# A nanobody against an XRE family transcriptional regulator

This site on the XRE family transcriptional regulator from Comamonas terrigena mixes greasy helical side chains with charged residues and exposed loop backbone. A binder has to cover the nonpolar surface without leaving nearby polar groups short of partners. All structures and binding outcomes here are computed predictions, not measurements.

Target sequence: MAAVPKVKPNPEVVLSKATLNAAMQLGLNNAELAKVLGISEPSISRIASGSRHIDPHSREGQTALILVRIFRALDLLVGGDSSARNAWMTSHNKVIASVPKAAIQTVPGLVHTIDYLDGMKGAA

Starting nanobody: QVKLQQSGGGLVQPGGSLRLSCAASESISSIDAMGWYRQAPGNQRELVATILSGGTISYADSVKGRFTISRDNAKNTVYLQMNNLEPGDTAVYYCNLRRVRGDGTAEDYWGQGTQVTVSS

Modelled complex:
């Protein structure tokens, strides 16, 4: 007697949707998201339409996972307040020594930003 | 458990000023977010001002330019300086300290609330 398998969500579809949501909530336009992921703006458009998905094991998938983690960590910090989230993204941050929205558009800045946010969780 | 003791509220005329204080029972140097909320009768609690780790400060649009949030780590105290008060600022004000935990949750600590009443 065979057990009925549970339907697994497609990891690429899940990551693609989470990445688009994170970008929207963080105030990133397509050009900025393209820089975060290291892909072209037409590729962002195809991901948004569903004709392309982000492979979690690819280079852009790894950066997308970090972006989603940044959004989730920041959203927890601000308690879901969109004005405080936007202020954080667009204001110079003394610890990061940069504006987070600009910082995350490079790989070193993306990693530095998530390390900073993760460091707060470890302080607790 | 962090305990918060608020002070500084009261009755004031329009255009007046008040300074709210929120003293913590433990060091606030490791707190991830600090803020002031307010709740008028019949309304939901709303964020007024917040300081985030890293120095980011944010204000509700209705109080920008009139209110200033600050902290004094040596005294474990968070302040809200309220200038040019308006009748619409009448509410119970609550201070909040937030510590983010590694399991993806937040610990919120709330003060007892202090009434601010602005009337002629």

Numbering is sequential along each chain, not by an antibody scheme. Each candidate is built on the best design so far, called the baseline, and compared with it.

## CDR3 and the Lys121 loop

For this binder, V100L is predicted to help binding. In CDR3, Val100 rests against the target's Leu76, Leu77 and Lys121. Leucine keeps these contacts and also reaches Met120, so its extra length probably covers more nonpolar surface. This candidate becomes the baseline.

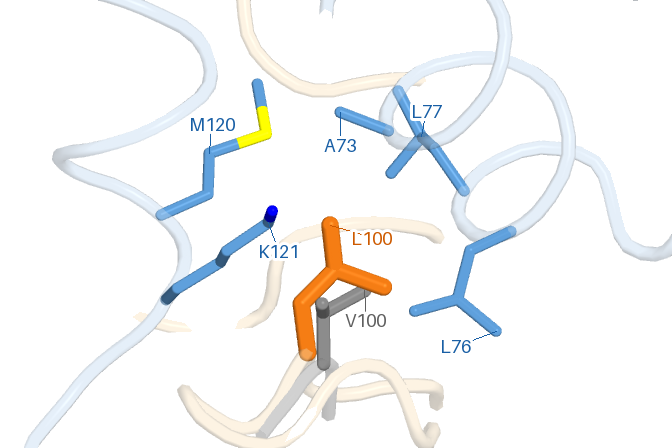
V100L beside target Leu76, Leu77, Met120 and Lys121, with the old side chain gray, the new one orange and the target blue. These views use one predicted model apiece and draw its polar contacts as dashes; a bond that most other predictions lack is treated as absent in the text.

With G102S, the nanobody likely ranks below the baseline as a binder. Gly102 in CDR3 only grazes the target's Lys121, and serine adds a faint contact with Gly122. The contacts do not explain the loss, though the loop may need glycine's flexibility. Gly102 stays.

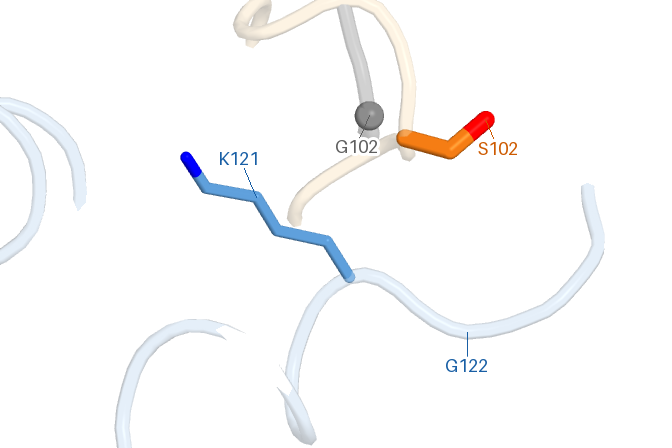
G102S near target Lys121 and Gly122.

## CDR2 and the flanking loops

The predicted effect of D32L, S53L and T56M on binding is a large reduction. No reliable pose emerges. In the baseline, CDR1's Asp32 lies against target Met120, while in CDR2 Ser53 hydrogen-bonds to Tyr116 and Thr56 meets Ala87 and Trp88. Larger nonpolar side chains remove the serine hydroxyl and may crowd this edge, but no single change can be blamed. None is kept.

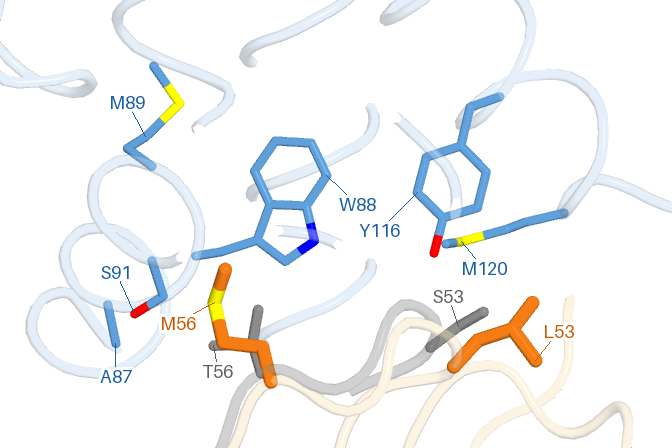
S53L and T56M laid onto the earlier pose, near target Ala87, Trp88 and Tyr116.

The expectation is that L52V with G104R weakens binding. Shortening CDR2's Leu52 preserves contact with target Leu77 and Trp88 but gives up Val78. In CDR3, Arg104 brings positive charge close to the target's Arg72, and the binder's Ala106 leaves Leu76. Poorer packing and repulsion could both contribute, and the baseline stands.

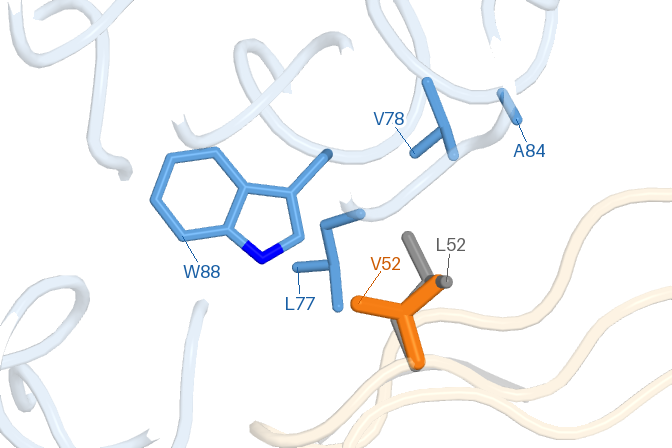
L52V among target Leu77, Val78, Ala84 and Trp88.

With R98S in place, the binder is predicted to fall far short of the baseline. Arg98 in CDR3 lies against target Leu77 and hydrogen-bonds to its backbone. Serine is probably too short for either role, and the nanobody adopts a different pose, with Ser98 against target Val14. Arg98 is retained.

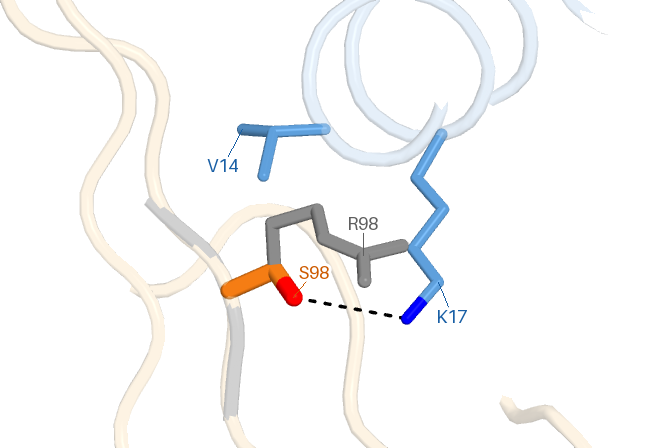
R98S near target Val14 and Lys17, with the old binder laid onto the new pose.

The combination S58V, D103A and T105S is computed to be favorable for binding. CDR2's Val58 meets target Ala84 as serine did, but with a nonpolar side chain. In CDR3, Asp103 has no stable partner, whereas alanine brushes the target's Asp118, suggesting that shedding negative charge lets the loop approach. Ser105 grazes Leu76, as threonine did.

Elsewhere, the binder's Asp32 forms a salt bridge with Lys121, Thr56 gains Ser91, and Leu100 trades Lys121 for Leu117. The credit cannot be divided, and all three changes enter the baseline.

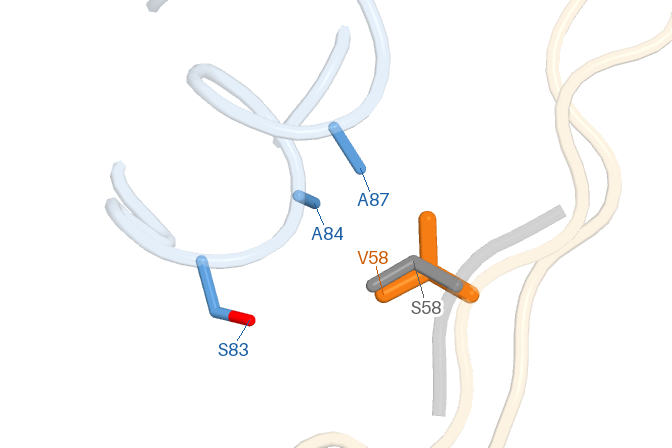
S58V beside target Ser83, Ala84 and Ala87.

## CDR3, CDR1 and the surface around Leu77

For this binder, L100T with G102D is predicted to hinder binding severely. Smaller, polar Thr100 keeps target Leu76 but loses Leu77 and Leu117. Asp102 has no lasting contact where glycine grazed the target's Asp118, possibly because like charges repel. The binder also loses the Asp32 salt bridge, Ala33's contact with Leu77 and framework Leu47's contact with Asp81. Both changes are dropped.

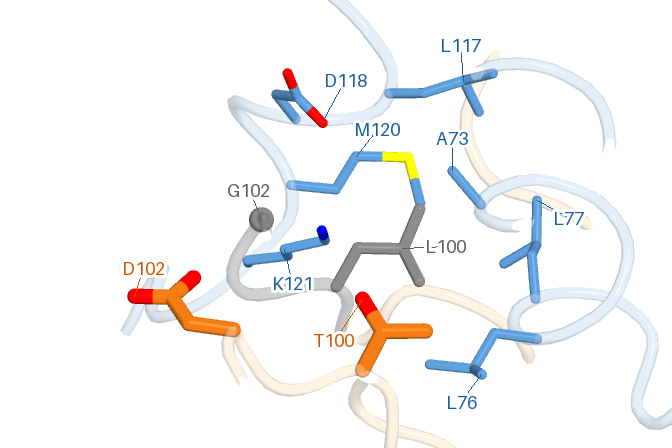
L100T and G102D near target Leu76, Leu77, Leu117 and Asp118.

With D32W and G104A, the nanobody likely ranks above the baseline as a binder. Trp32 gives up the salt bridge to target Lys121 and only skims Leu77 and Ala124, while Ala104 grazes Leu76 as glycine did. The gain may be indirect: the binder's Ile31 settles against Leu77 and Tyr116, and Arg98 reaches Val78. Leu52 loses Val78 and Ser53 loses a backbone hydrogen bond to Trp88. The pair is carried forward.

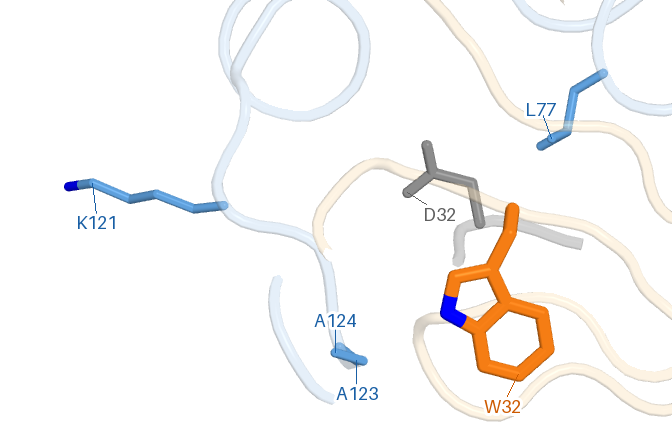
D32W near target Leu77, Lys121 and Ala124.

The modelled effect of S29L and A103D on binding is a large reduction. Baseline Ala103 now sits against target Asp118 and makes a backbone hydrogen bond to it. Aspartate loses both interactions, plausibly through charge repulsion, and CDR1's Leu29 loses serine's faint contact with Met120. The pose shifts, bringing the binder's Trp32 against Leu77 as Ile31 and Ala33 leave it. Neither change is kept.

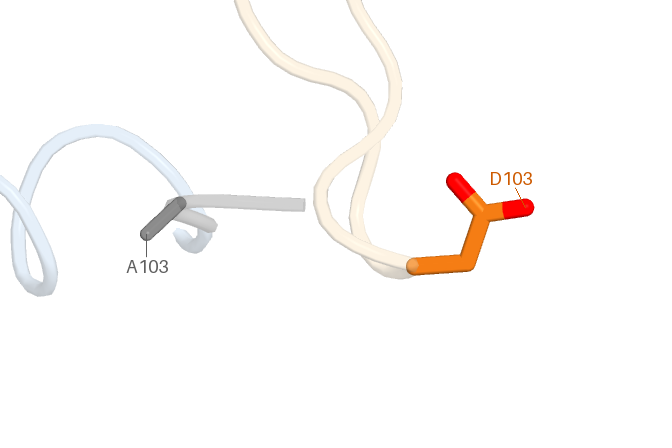
A103D with the old binder laid onto the new pose, where no target residue is close enough to draw.

The expectation is that L100W greatly weakens binding. Leu100 fits among target Ala73, Leu76, Leu77 and Leu117. Tryptophan adds Gly119 and a hydrogen bond to Leu117's backbone but loses Ala73 and Leu76. The ring is probably too bulky: the pose shifts, and the binder's Ile31 and Ala33 leave Leu77. Leucine stays.

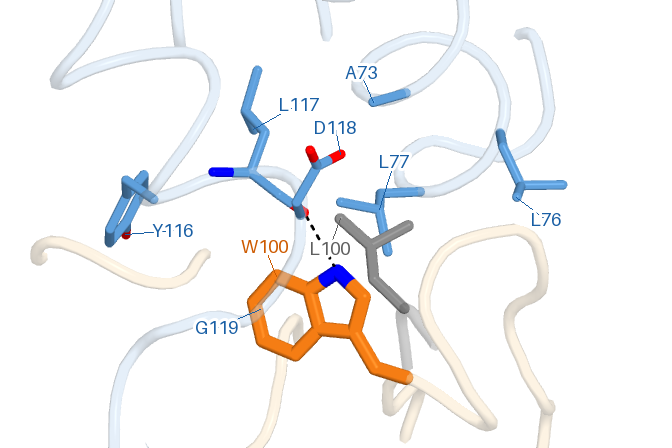
L100W among target Ala73, Leu76, Leu77, Leu117 and Gly119.

## Around Lys94, Tyr116 and Asp118

With S29Y, S53V and G54R in place, the binder is predicted to underperform the baseline by a wide margin. No dependable pose is found. Baseline Ser29 merely brushes target Met120, but Ser53 makes a backbone hydrogen bond to Tyr116, and Gly54 pairs backbone to backbone with Lys94. Larger side chains may disrupt this close approach by CDR2, although the changes are not separated. All are discarded.

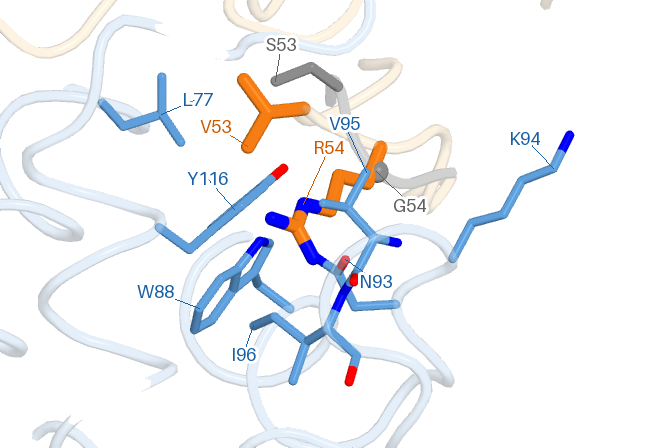
S53V and G54R laid onto the earlier pose, near target Trp88, Lys94 and Tyr116.

The change A103V is computed to be roughly neutral for binding. Valine stays against target Asp118 and adds Ala73, Ile114 and Leu117, but the backbone hydrogen bond disappears. Extra nonpolar contact may just offset that loss. The baseline keeps alanine.

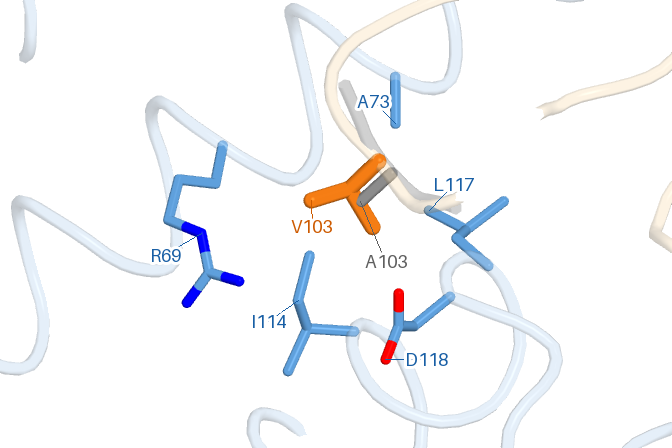
A103V among target Ala73, Ile114, Leu117 and Asp118.

For this binder, S30D with I31E is predicted to hinder binding severely. In CDR1, Ile31 covers target Leu77, Tyr116 and Leu117, a largely nonpolar surface ill suited to a carboxylate. Glutamate lies against Met120 instead, while Asp30 loses serine's light touch there. The binder's Ala33 and Arg98 also lose contacts, and gains in CDR2 apparently do not compensate. The pair is rejected.

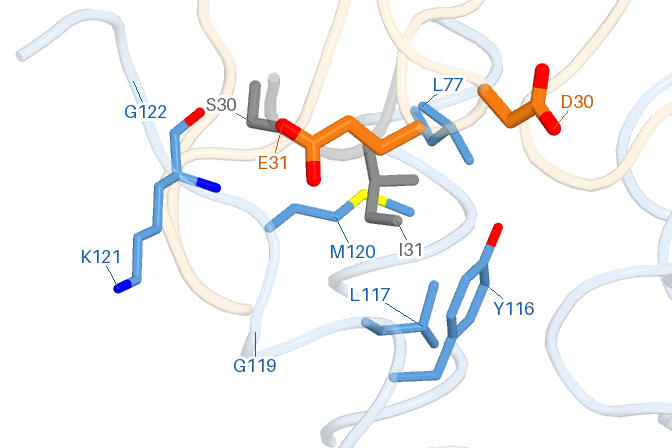
S30D and I31E near target Leu77, Tyr116, Leu117 and Met120.

With I28L and G54Y, the nanobody likely ranks below the baseline as a binder. Position 28 in CDR1 has no stable contact with either side chain. Tyr54 meets target Val95 and Tyr116 but forfeits the backbone pairing with Lys94, and the binder's Ser53 loses its bond to Tyr116. Bulk at this turn probably costs more than it adds. The baseline is unchanged.

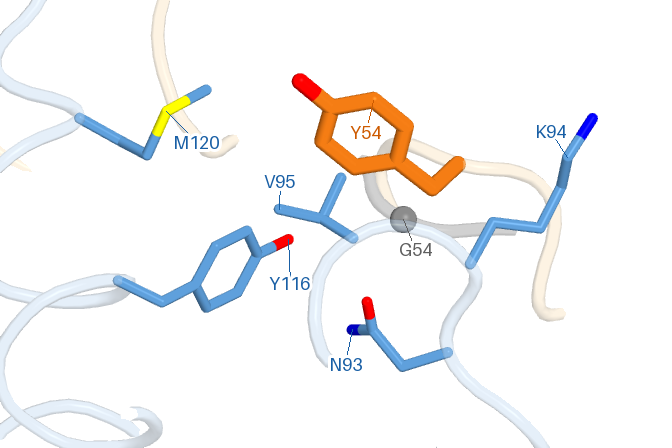
G54Y beside target Lys94, Val95 and Tyr116.

## Around Leu76 and Met120

The predicted effect of L100T alone on binding is a reduction. Threonine keeps target Leu77 but exchanges Ala73, Leu76 and Leu117 for Met120 and Lys121, hydrogen-bonding to Met120's backbone. The pose shifts. As with tryptophan, a new hydrogen bond seems a poor substitute for leucine's fit, and Leu100 remains.

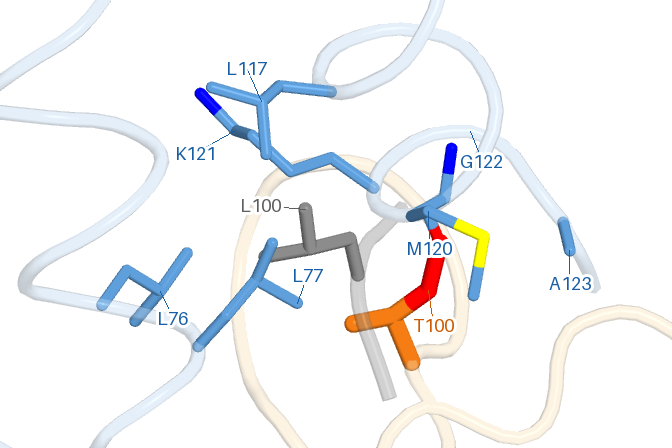
L100T near target Leu77, Met120 and Lys121.

The expectation is that S30L with I31Y weakens binding. Leu30 has no lasting contact, and Tyr31 only skims target Met120, abandoning isoleucine's place on Leu77, Tyr116 and Leu117. The pose shifts, and the binder's Arg98 leaves Val78 and Gly79. The ring may not fit where isoleucine does, though position 30 could contribute. Neither change is adopted.

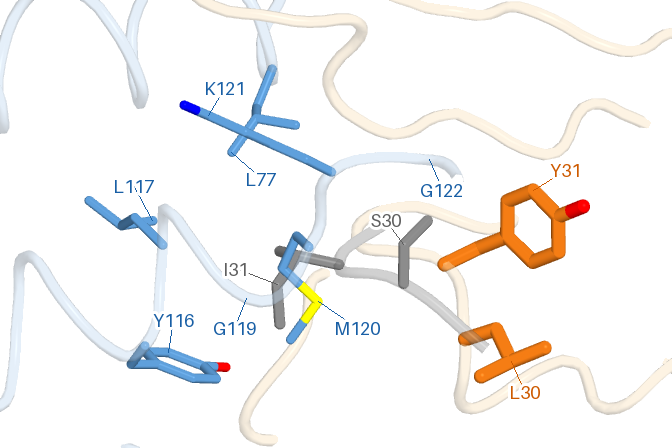
S30L and I31Y near target Leu77, Tyr116, Leu117 and Met120.

With A104L in place, the binder is predicted to perform far below the baseline. Leucine, like alanine, only grazes target Leu76, so the local contacts do not explain the loss. The pose shifts, and the binder's Ile31 and Ala33 leave Leu77, suggesting that bulk here alters how the loops sit. Ala104 stays.

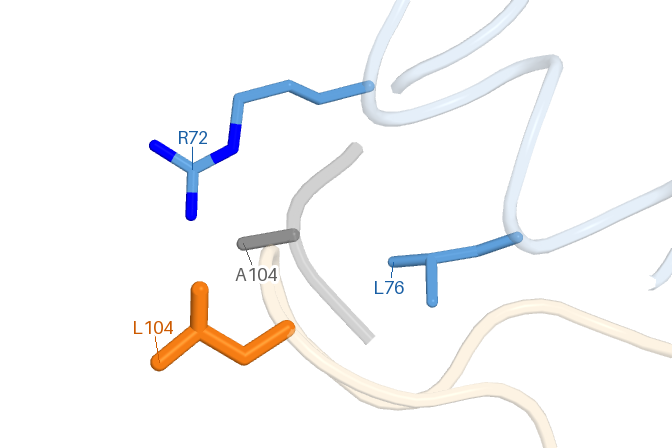
A104L beside target Arg72 and Leu76.

The single change S30D is computed to be unfavorable for binding. Aspartate loses serine's faint contact with target Met120, and neighboring Ile31 leaves Leu77, despite new contacts from CDR2 and Leu100. The drop is smaller than that of S30D with I31E, suggesting that both changes cost something in that pair. Ser30 is retained.

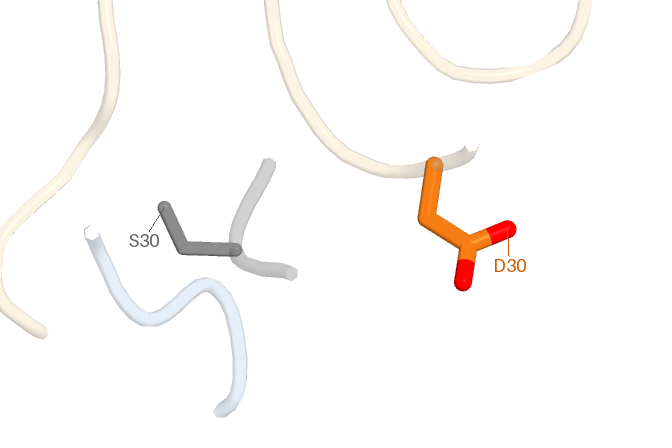
S30D with the old binder laid onto the new pose, where no target residue is near enough to show.

## The assembled interface

The best design carries D32W, S58V, V100L, D103A, G104A and T105S. It is predicted to bind far better than the starting nanobody, and its interface is modelled with confidence.

Final nanobody: QVKLQQSGGGLVQPGGSLRLSCAASESISSIWAMGWYRQAPGNQRELVATILSGGTIVYADSVKGRFTISRDNAKNTVYLQMNNLEPGDTAVYYCNLRRLRGAASAEDYWGQGTQVTVSS

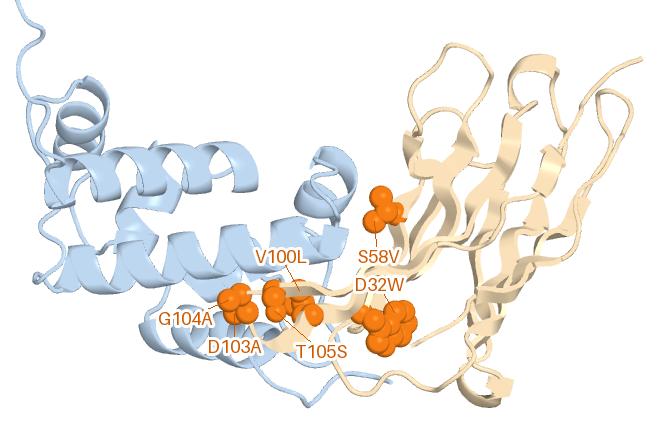
The final complex, with the target pale blue, the binder pale orange and the side chains that differ from the start as orange spheres.

The predictions favor a fitted nonpolar cover around the target's Leu77, supplied by the binder's Ile31, Ala33, Leu52 and Leu100. Leucine outperforms valine, threonine and tryptophan at position 100, and Arg98 provides a long side chain along target Leu77, Val78 and Gly79. In CDR2, they favor small Ser53 and Gly54 for backbone hydrogen bonding to target Tyr116 and Lys94, with Thr56 and Val58 covering the surface around Ala87.

In CDR3, the predictions favor glycine at 102, alanine or valine at 103 and a small residue at 104. They argue against aspartate at 30 and, less certainly because these came in combinations, against acidic groups facing the target's Asp118, positive charge near its Arg72, and charged or aromatic replacements for the binder's Ile31. Above all, they disfavor added bulk or polarity that disturbs the packing around Leu77.